# Mutating a minibinder against an ABM domain-containing protein

The binder covers a mostly helical surface of an ABM domain-containing protein from an unclassified Curtobacterium. Alanines, leucines and aromatic residues lie there alongside glutamines and glutamates.

Target sequence: MTELIVVVATLRPKQGSAEALSALVEQYVPVGQQDEGNLRYALHEAGEGILVMLEQWRDQQALEAHGANPAFTEFSTAAKDLLDGPLEVKVLRPRPLGDTAKGAL

Starting binder, a 93-residue minibinder: HQQEEEEEEERRRRRAKFRREFFLAYLRFFRAAIALREAHGKEDREAALPAVYVQLRELQAIFKKYGDDDLSEFAQARKERLLRLFESQVLNH

Folding the sequences together gives this model.
Amino acid sequence: MTELIVVVATLRPKQGSAEALSALVEQYVPVGQQDEGNLRYALHEAGEGILVMLEQWRDQQALEAHGANPAFTEFSTAAKDLLDGPLEVKVLRPRPLGDTAKGAL
Amino acid sequence: HQQEEEEEEERRRRRAKFRREFFLAYLRFFRAAIALREAHGKEDREAALPAVYVQLRELQAIFKKYGDDDLSEFAQARKERLLRLFESQVLNH
């Protein structure tokens, strides 16, 4: 009865901060992957130093617990110093269509 | 085998503990390094530099605490990357 949750988080660095942002995120990723209910936590590069995290969580409770984890809140606070604008987060509910292997995550 | 599963679980828990401790200590070092990079003039840099060395020592202590298990390659790679980043920041002040 629980539904998988997909998250797309985009991190846009301030001018001159791309390397520092990348290093911070790289150090955090293994910690975030340890959160209960995390099924995917995958860092991607979108060019110009912009980073995109593609995430999958077992359910809404797992995502909420992740957001309340002190390690995440400390990461979030440190990242704000390096971001050009807010951390952009889209929380998505899958809409499976067609072949499950191709139409759902 | 049951004993092998228990040993793997213990290694997993120890690895998770290292990752959390290392990340939180890394944040303290990271903020000290940023403060040094943004210091203006020689006196401000000299005032900011000791904090960077204190935090680097704390990170090294974490590596030593966990470095005698199967984390040593992971920890060593992170230490080397961190030292290279620090050297880059120090050489620019």
């Amino acid at each position: 009865m629980t539904e998988l949750i997909v998250v797309v988080a985009t991190l846009r660095p301030k001018q001159g901060s791309a390397e520092a942002l990348s290093a911070l995120v790289e150090q955090y990723v293994p910690v975030g992957q340890q959160d209960e209910g995390n099924l995917r936590y995958a860092l991607h590069e979108a060019g110009e130093g912009i980073l995109v995290m593609l995430e999958q969580w077992r359910d809404q409770q797992a995502l909420e617990a992740h957001g309340a984890n002190p390690a995440f809140t400390e990461f979030s606070t440190a990242a704000k110093d390096l971001l050009d604008g807010p951390l952009e987060v889209k929380v998505l509910r899958p809409r499976p269509l067609g072949d499950t292997a191709k139409g759902a995550l | 085998h049951q004993q092998e599963e228990e040993e793997e679980e213990e290694r997993r828990r120890r690895r998770a503990k290292f990752r959390r401790e290392f990340f939180l200590a890394y944040l303290r070092f990271f903020r000290a390094a940023i403060a040094l990079r943004e210091a203006h003039g020689k006196e401000d840099r000299e005032a900011a530099l000791p904090a960077v060395y204190v935090q680097l020592r704390e990170l090294q202590a974490i590596f030593k605490k966990y470095g005698d298990d199967d984390l040593s390659e992971f920890a060593q790679a992170r230490k080397e990357r961190l030292l290279r980043l620090f050297e880059s920041q120090v050489l620019n002040h």

All structures and outcomes here are computed, and none has been tested in the laboratory. The starting binder meets the target through its first and third helices. Each candidate is compared with the baseline, the best design so far. Mutations always refer to the binder; both chains start with a leucine at position 24, so note which is meant.

## Candidate 1

Q: Should F23M be avoided?

A: Yes, predicted binding drops. Binder F23, in the first helix, nestles among target L24, Q27, Y28, V31 and F75. With methionine, the binder has no reliable placement. A flexible chain probably fills this largely hydrophobic site less well than a flat ring.

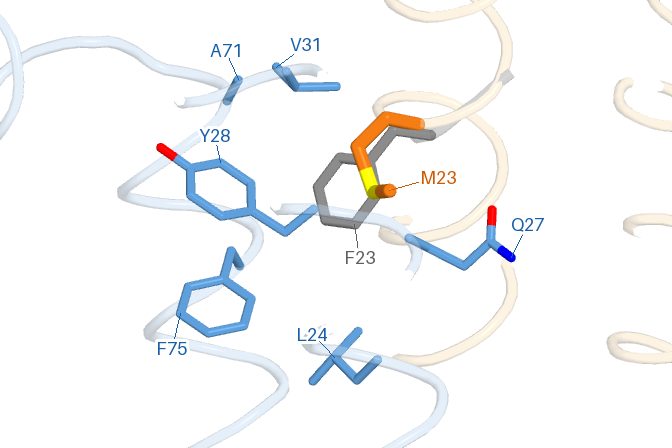
F23M beside target L24, Q27, Y28, V31 and F75, with the old side chain gray, the new one orange and target residues blue. Here and below, any dashes link polar atoms that lie close in one sampled model; the discussion ignores those that don't recur across predictions.

## Candidate 2

Q: Does Y26R strengthen the binder's modelled hold on the target?

A: No, predicted binding gets much weaker. Binder Y26, about a turn beyond F23, lies against target L24 and Q27. Arginine replaces its ring with a long, charged chain, and the binding position becomes uncertain. The ring's broad face may be what this spot needs.

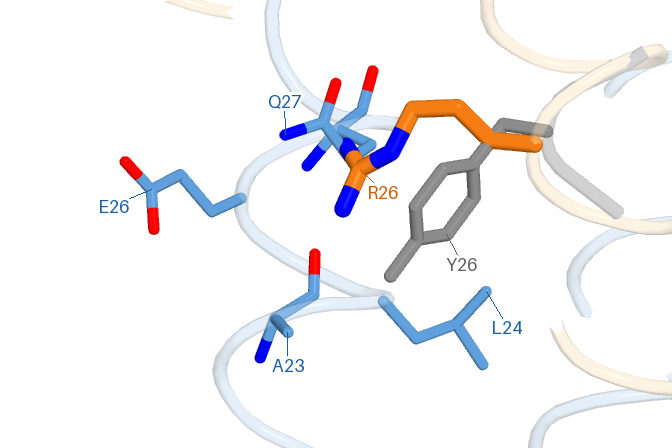
Y26R laid onto the earlier design's pose, near target A23, L24, E26 and Q27.

## Candidate 3

Q: Would L27N be a step backward for this binder?

A: Yes, predicted binding worsens sharply. Binder L27, in the first helix, rests on target E74, and the asparagine variant cannot be placed with confidence. Glutamate has a nonpolar stem beneath its charged tip, which leucine plausibly covers better than a small polar amide can.

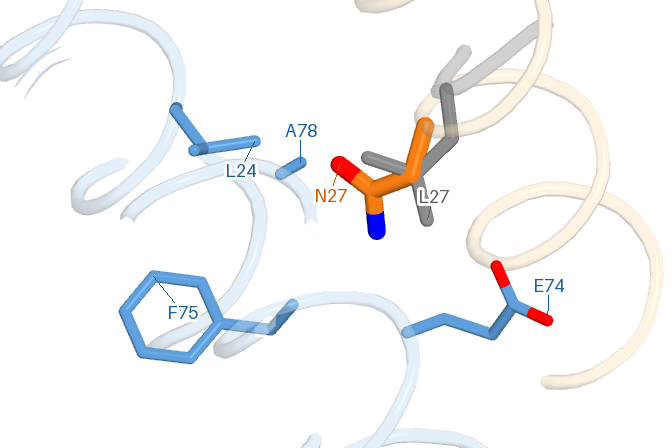
L27N with target L24, E74, F75 and A78.

## Candidate 4

Q: Should L85F be avoided?

A: No, it boosts predicted binding. Binder L85, in the third helix, only grazes target E19, whereas phenylalanine lies across target A20 and A23. Small alanines likely leave room for a ring to settle against the helix.

Elsewhere, binder F30 gains contact with target L24, and binder Q89 touches and hydrogen-bonds to target E19, though binder R78 stops packing against target Q27. L85F is carried forward into the baseline.

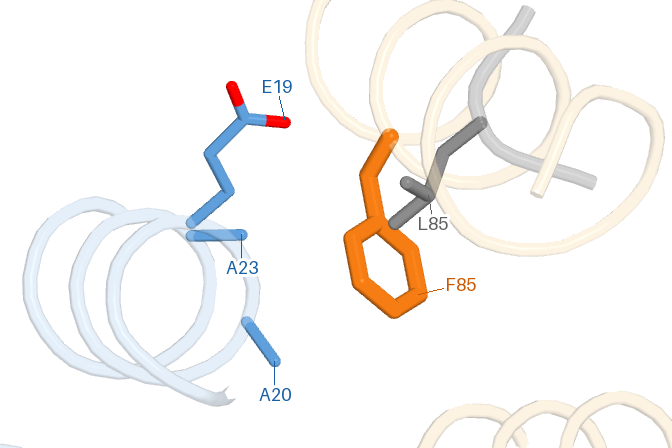
L85F with target E19, A20 and A23.

## Candidate 5

Q: Does Q89A strengthen the modelled hold?

A: No, binding is predicted to weaken. Binder Q89, near the end of the third helix, leans on target E19 and hydrogen-bonds to it. Alanine, probably too short to reach, makes no lasting contact. Binder Y26 also loses touch with target L24.

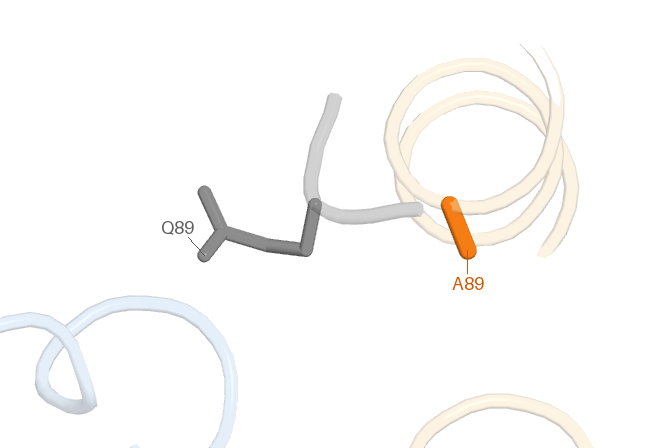
Q89A with the old binder laid onto the new pose and no target residue close enough to draw.

## Candidate 6

Q: Would F30G be a step backward?

A: Yes, a large one in the prediction. Binder F30, in the first helix, covers a hydrophobic patch made of target A20, L24 and L82. With glycine, no dependable arrangement emerges. Removing the side chain presumably leaves the patch uncovered, and glycine may also loosen the helix.

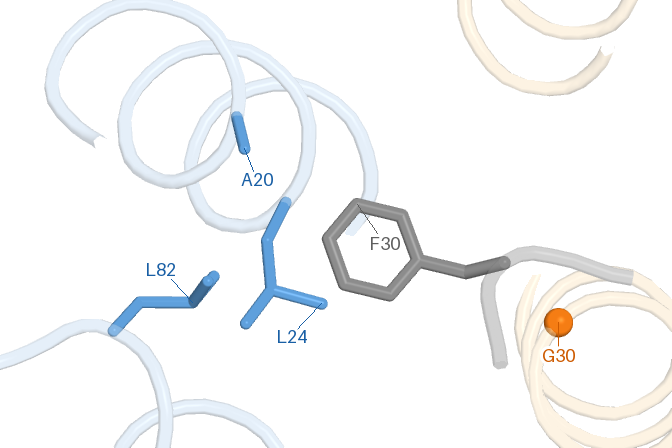
F30G with target A20, L24 and L82.

## Candidate 7

Q: Should Q89K be avoided?

A: Yes, computed binding falls. Lysine keeps glutamine's contact with target E19 and replaces the hydrogen bond with a salt bridge. However, binder Y26 slips off target L24 and binder F85 off target A20. An exposed charge pair often contributes little, and it may not repay that lost packing.

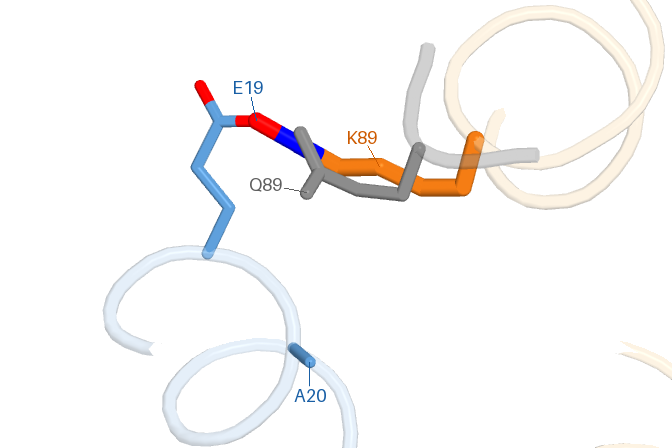
Q89K with target E19 and A20.

## Candidate 8

Q: Does F30L strengthen the modelled hold?

A: No, expected binding gets far weaker. Leucine keeps the contact with target L24 but gives up target A20 and L82, and binder Q89 no longer packs against target E19. Together with the glycine result, this suggests that the patch needs a side chain large enough to span it.

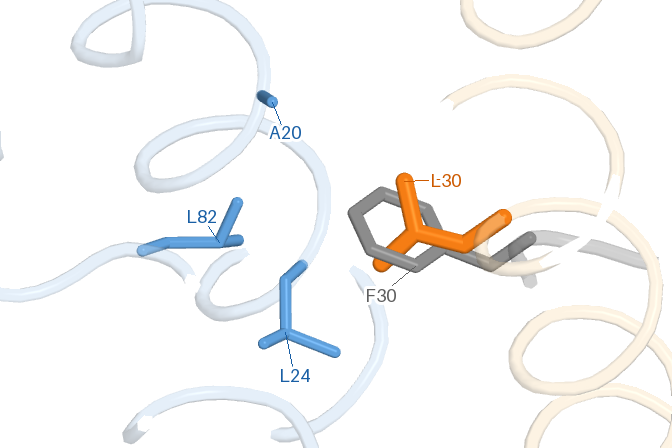
F30L with target A20, L24 and L82.

## Candidate 9

Q: Would F22N be a step backward?

A: Yes, predicted binding worsens. Binder F22, in the first helix, only brushes target Q27, and asparagine forms a hydrogen bond to it. Yet binder F30 loses target L24, and binder Q89 loses its packing against target E19. The ring may help hold the binder in shape, a job the new bond would not replace.

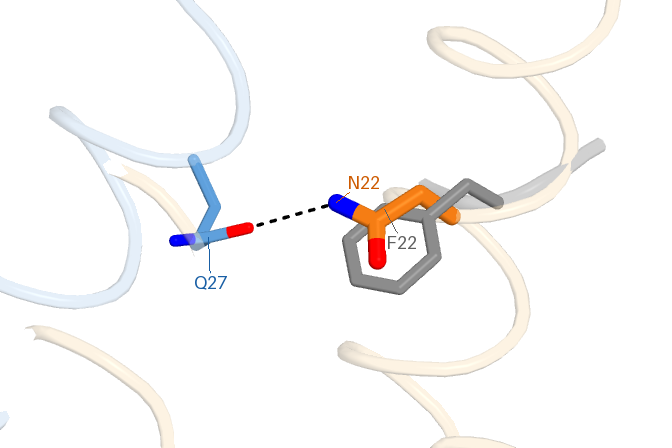
F22N with target Q27.

## Candidate 10

Q: Should Y26L be avoided?

A: Yes, predicted binding drops steeply. The tyrosine's contacts with target L24 and Q27 give way to a complex whose geometry is in doubt. Leucine is uncharged, so arginine's charge is unlikely to be the whole explanation for candidate 2. Both mutations remove an aromatic ring.

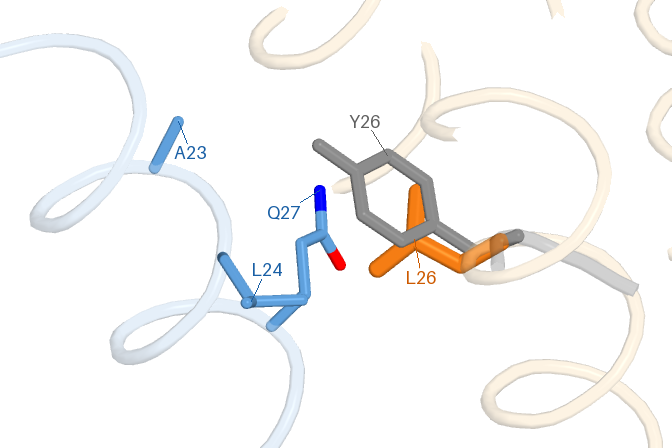
Y26L laid onto the earlier design's pose, near target A23, L24 and Q27.

## Candidate 11

Q: Does F23L strengthen the modelled hold?

A: No, computed binding gets much weaker, and the binder has no trustworthy position on the target. Leucine is hydrophobic but smaller than phenylalanine and not flat. It probably cannot fill the site running from target L24 and Y28 to V31 and F75.

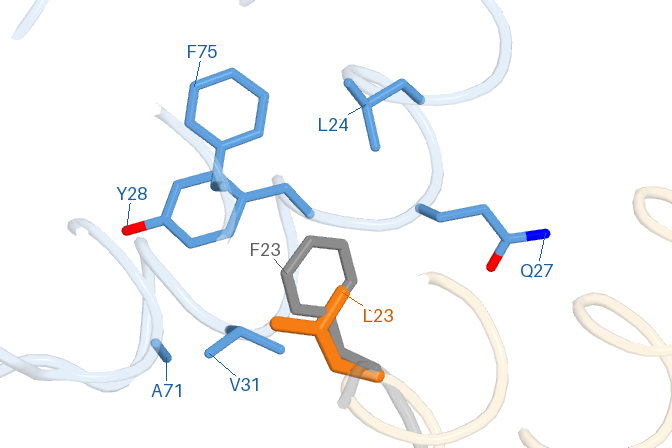
F23L laid onto the earlier design's pose, near target L24, Q27, Y28, V31 and F75.

## Candidate 12

Q: Would F85Y be a step backward?

A: Yes, binding is expected to worsen. Tyrosine lies on target A20 and A23 just as phenylalanine does, so the contacts do not explain the decline. One possibility is that the added hydroxyl sheds water without finding a partner.

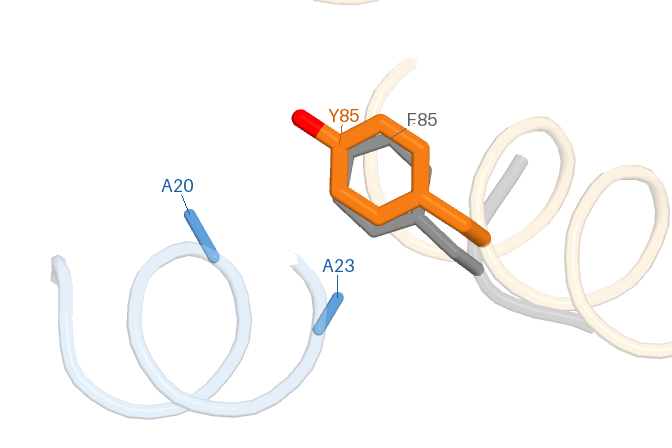
F85Y with target A20 and A23.

## Candidate 13

Q: Should L24I be avoided?

A: Yes, modelled binding drops. Binder L24, in the first helix, sits against target E74, while isoleucine scarcely reaches it. Isoleucine branches next to the backbone and suits helices less well, which may matter more than the lighter contact.

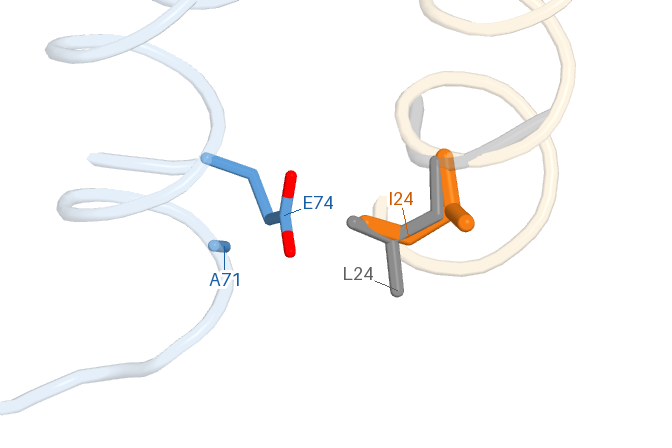
Binder mutation L24I with target A71 and E74.

## Candidate 14

Q: Does Y26N strengthen the modelled hold?

A: No, predicted binding weakens greatly. Tyrosine covers target L24 and Q27, but with asparagine the docking is unresolved. Charged, aliphatic and small polar replacements all fare badly here, which points to a need for the ring's size and shape.

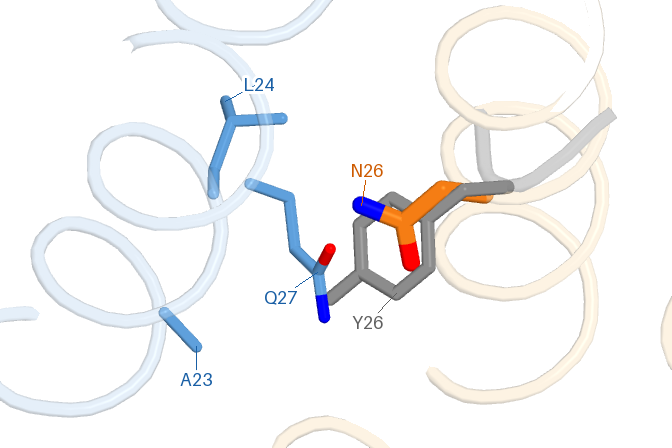
Y26N laid onto the earlier design's pose, near target A23, L24 and Q27.

## Candidate 15

Q: Would F22K be a step backward?

A: Yes, computed binding is far worse, with no convincing placement of the binder. The faint contact between binder F22 and target Q27 cannot account for so large a loss. As with asparagine, removing the ring may disturb the binder's own packing.

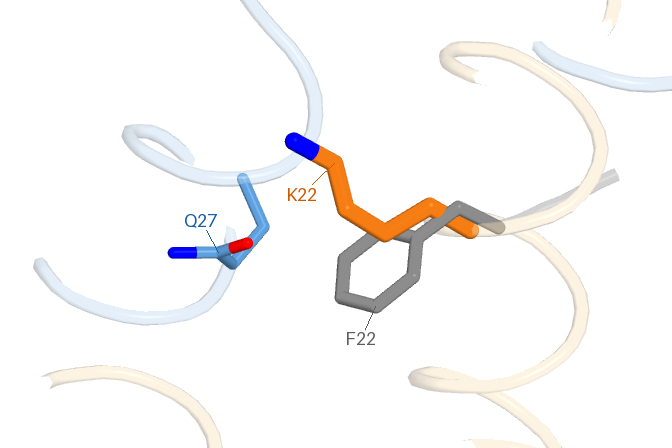
F22K with target Q27.

## Candidate 16

Q: Should F23I be avoided?

A: Yes, expected binding drops heavily. Phenylalanine's fit against target L24, Q27, Y28, V31 and F75 gives way to an uncertain complex. Methionine, leucine and isoleucine are all hydrophobic and all fall short, so this site appears to select for an aromatic shape.

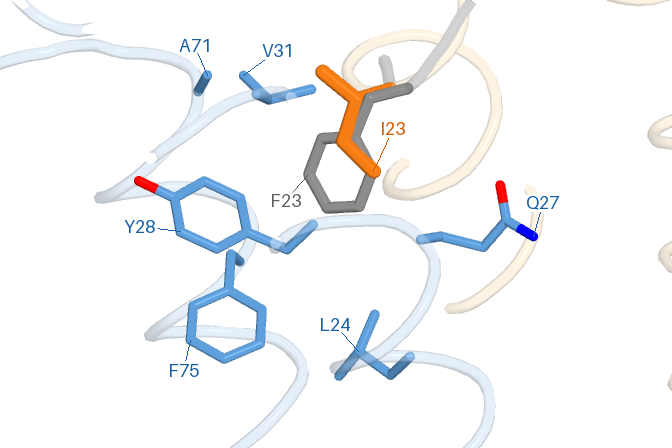
F23I with target L24, Q27, Y28, V31 and F75.

## Candidate 17

Q: Does Y53K strengthen the modelled hold?

A: No, predicted binding gets weaker. Position 53 lies in the binder's second helix, and neither tyrosine nor lysine keeps any contact with the target. The interface offers no explanation, though an indirect effect on the binder's fold is possible.

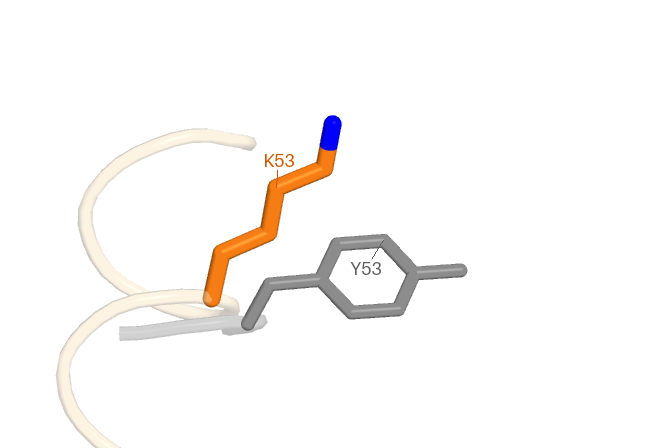
Y53K, with no target residue close enough to draw.

## Candidate 18

Q: Would L24K be a step backward?

A: No, the prediction is a large step forward. Binder L24 rests on target E74, yet lysine makes no persistent target contact. Binder F22 now packs against target Q27, and binder R81 against target A23 and E26. Meanwhile, binder R31 loses a salt bridge to target E74, and binder Q89 its hydrogen bond to target E19.

Lysine suits both helices and solvent, and unlike isoleucine it may let the binder settle into a better position. The contacts alone do not establish the cause. L24K joins L85F in the baseline.

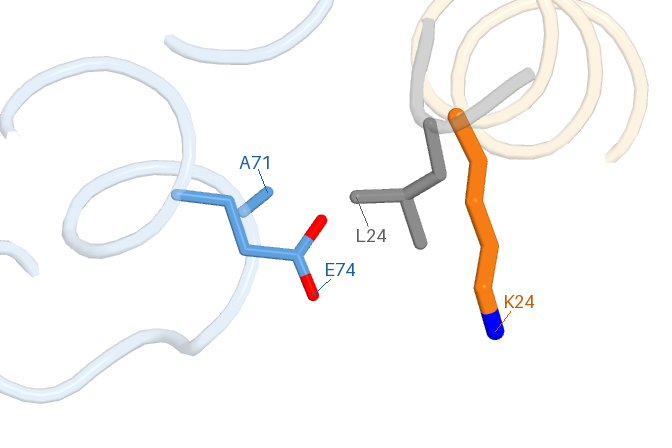
Binder mutation L24K with target A71 and E74.

## Candidate 19

Q: Should Q89D be avoided?

A: Not necessarily; it is about neutral in the prediction. In this baseline, binder Q89 touches target E19 without a hydrogen bond, and aspartate keeps that touch despite the like charges. There may be less to lose here than when alanine and lysine were tried. The baseline keeps glutamine.

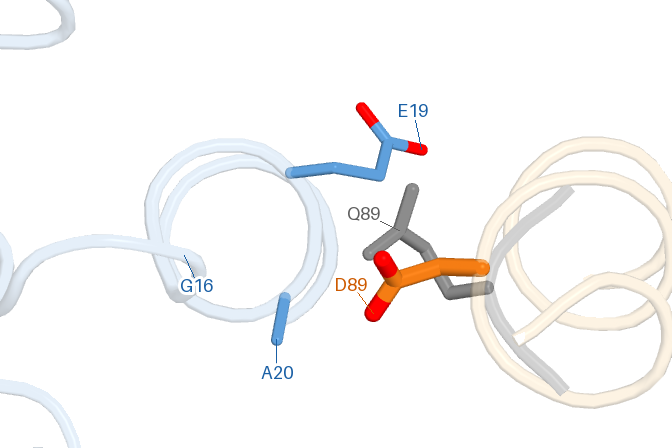
Q89D with target G16, E19 and A20.

## What this target wants from a binder

The best design is candidate 18, which carries L24K + L85F. It is predicted to bind far better than the starting binder, and its interface is modelled with confidence.

Final sequence: HQQEEEEEEERRRRRAKFRREFFKAYLRFFRAAIALREAHGKEDREAALPAVYVQLRELQAIFKKYGDDDLSEFAQARKERLLRFFESQVLNH

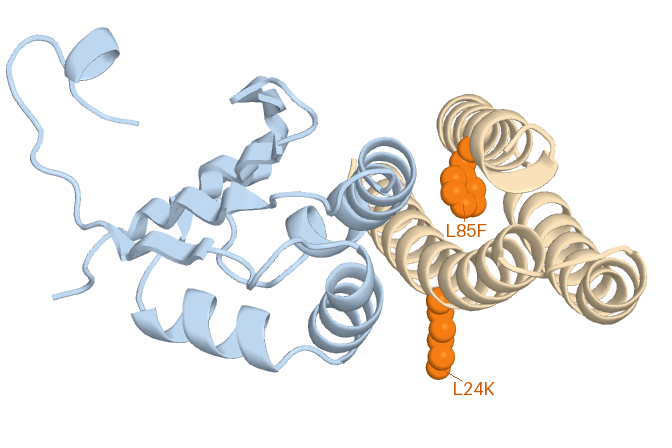
The whole final complex, with the target pale blue, the binder pale orange and the side chains that differ from the start as orange spheres.

The predictions favor aromatic rings along the binder's first helix. F23 fills the site around target Y28, V31 and F75, Y26 covers target L24 and Q27, and F30 spans target A20, L24 and L82. Binder L27 supplies nonpolar contact with target E74, and F22, beside target Q27, does better than either polar replacement. At binder position 24, lysine is preferred to leucine or isoleucine, even without a steady contact.

On the third helix, the predictions favor phenylalanine over leucine or tyrosine at position 85, above target A20 and A23. Position 89, next to target E19, takes glutamine or, in the final design's setting, aspartate.

Other modelled contacts go untested by mutation. Binder A16 forms a backbone hydrogen bond with target Q34, and binder R19 lies on target P30 and Q34. Binder F74 touches target P30, binder R78 hydrogen-bonds to target Q27, and binder R81 forms a salt bridge with target E26.

The predictions argue against removing the rings at binder positions 22, 23, 26 and 30, even where the replacement is hydrophobic. They also disfavor asparagine at 27, alanine or lysine at 89, and lysine at 53, away from the interface. Above all, they favor keeping broad nonpolar packing over trading it for a new hydrogen bond or salt bridge.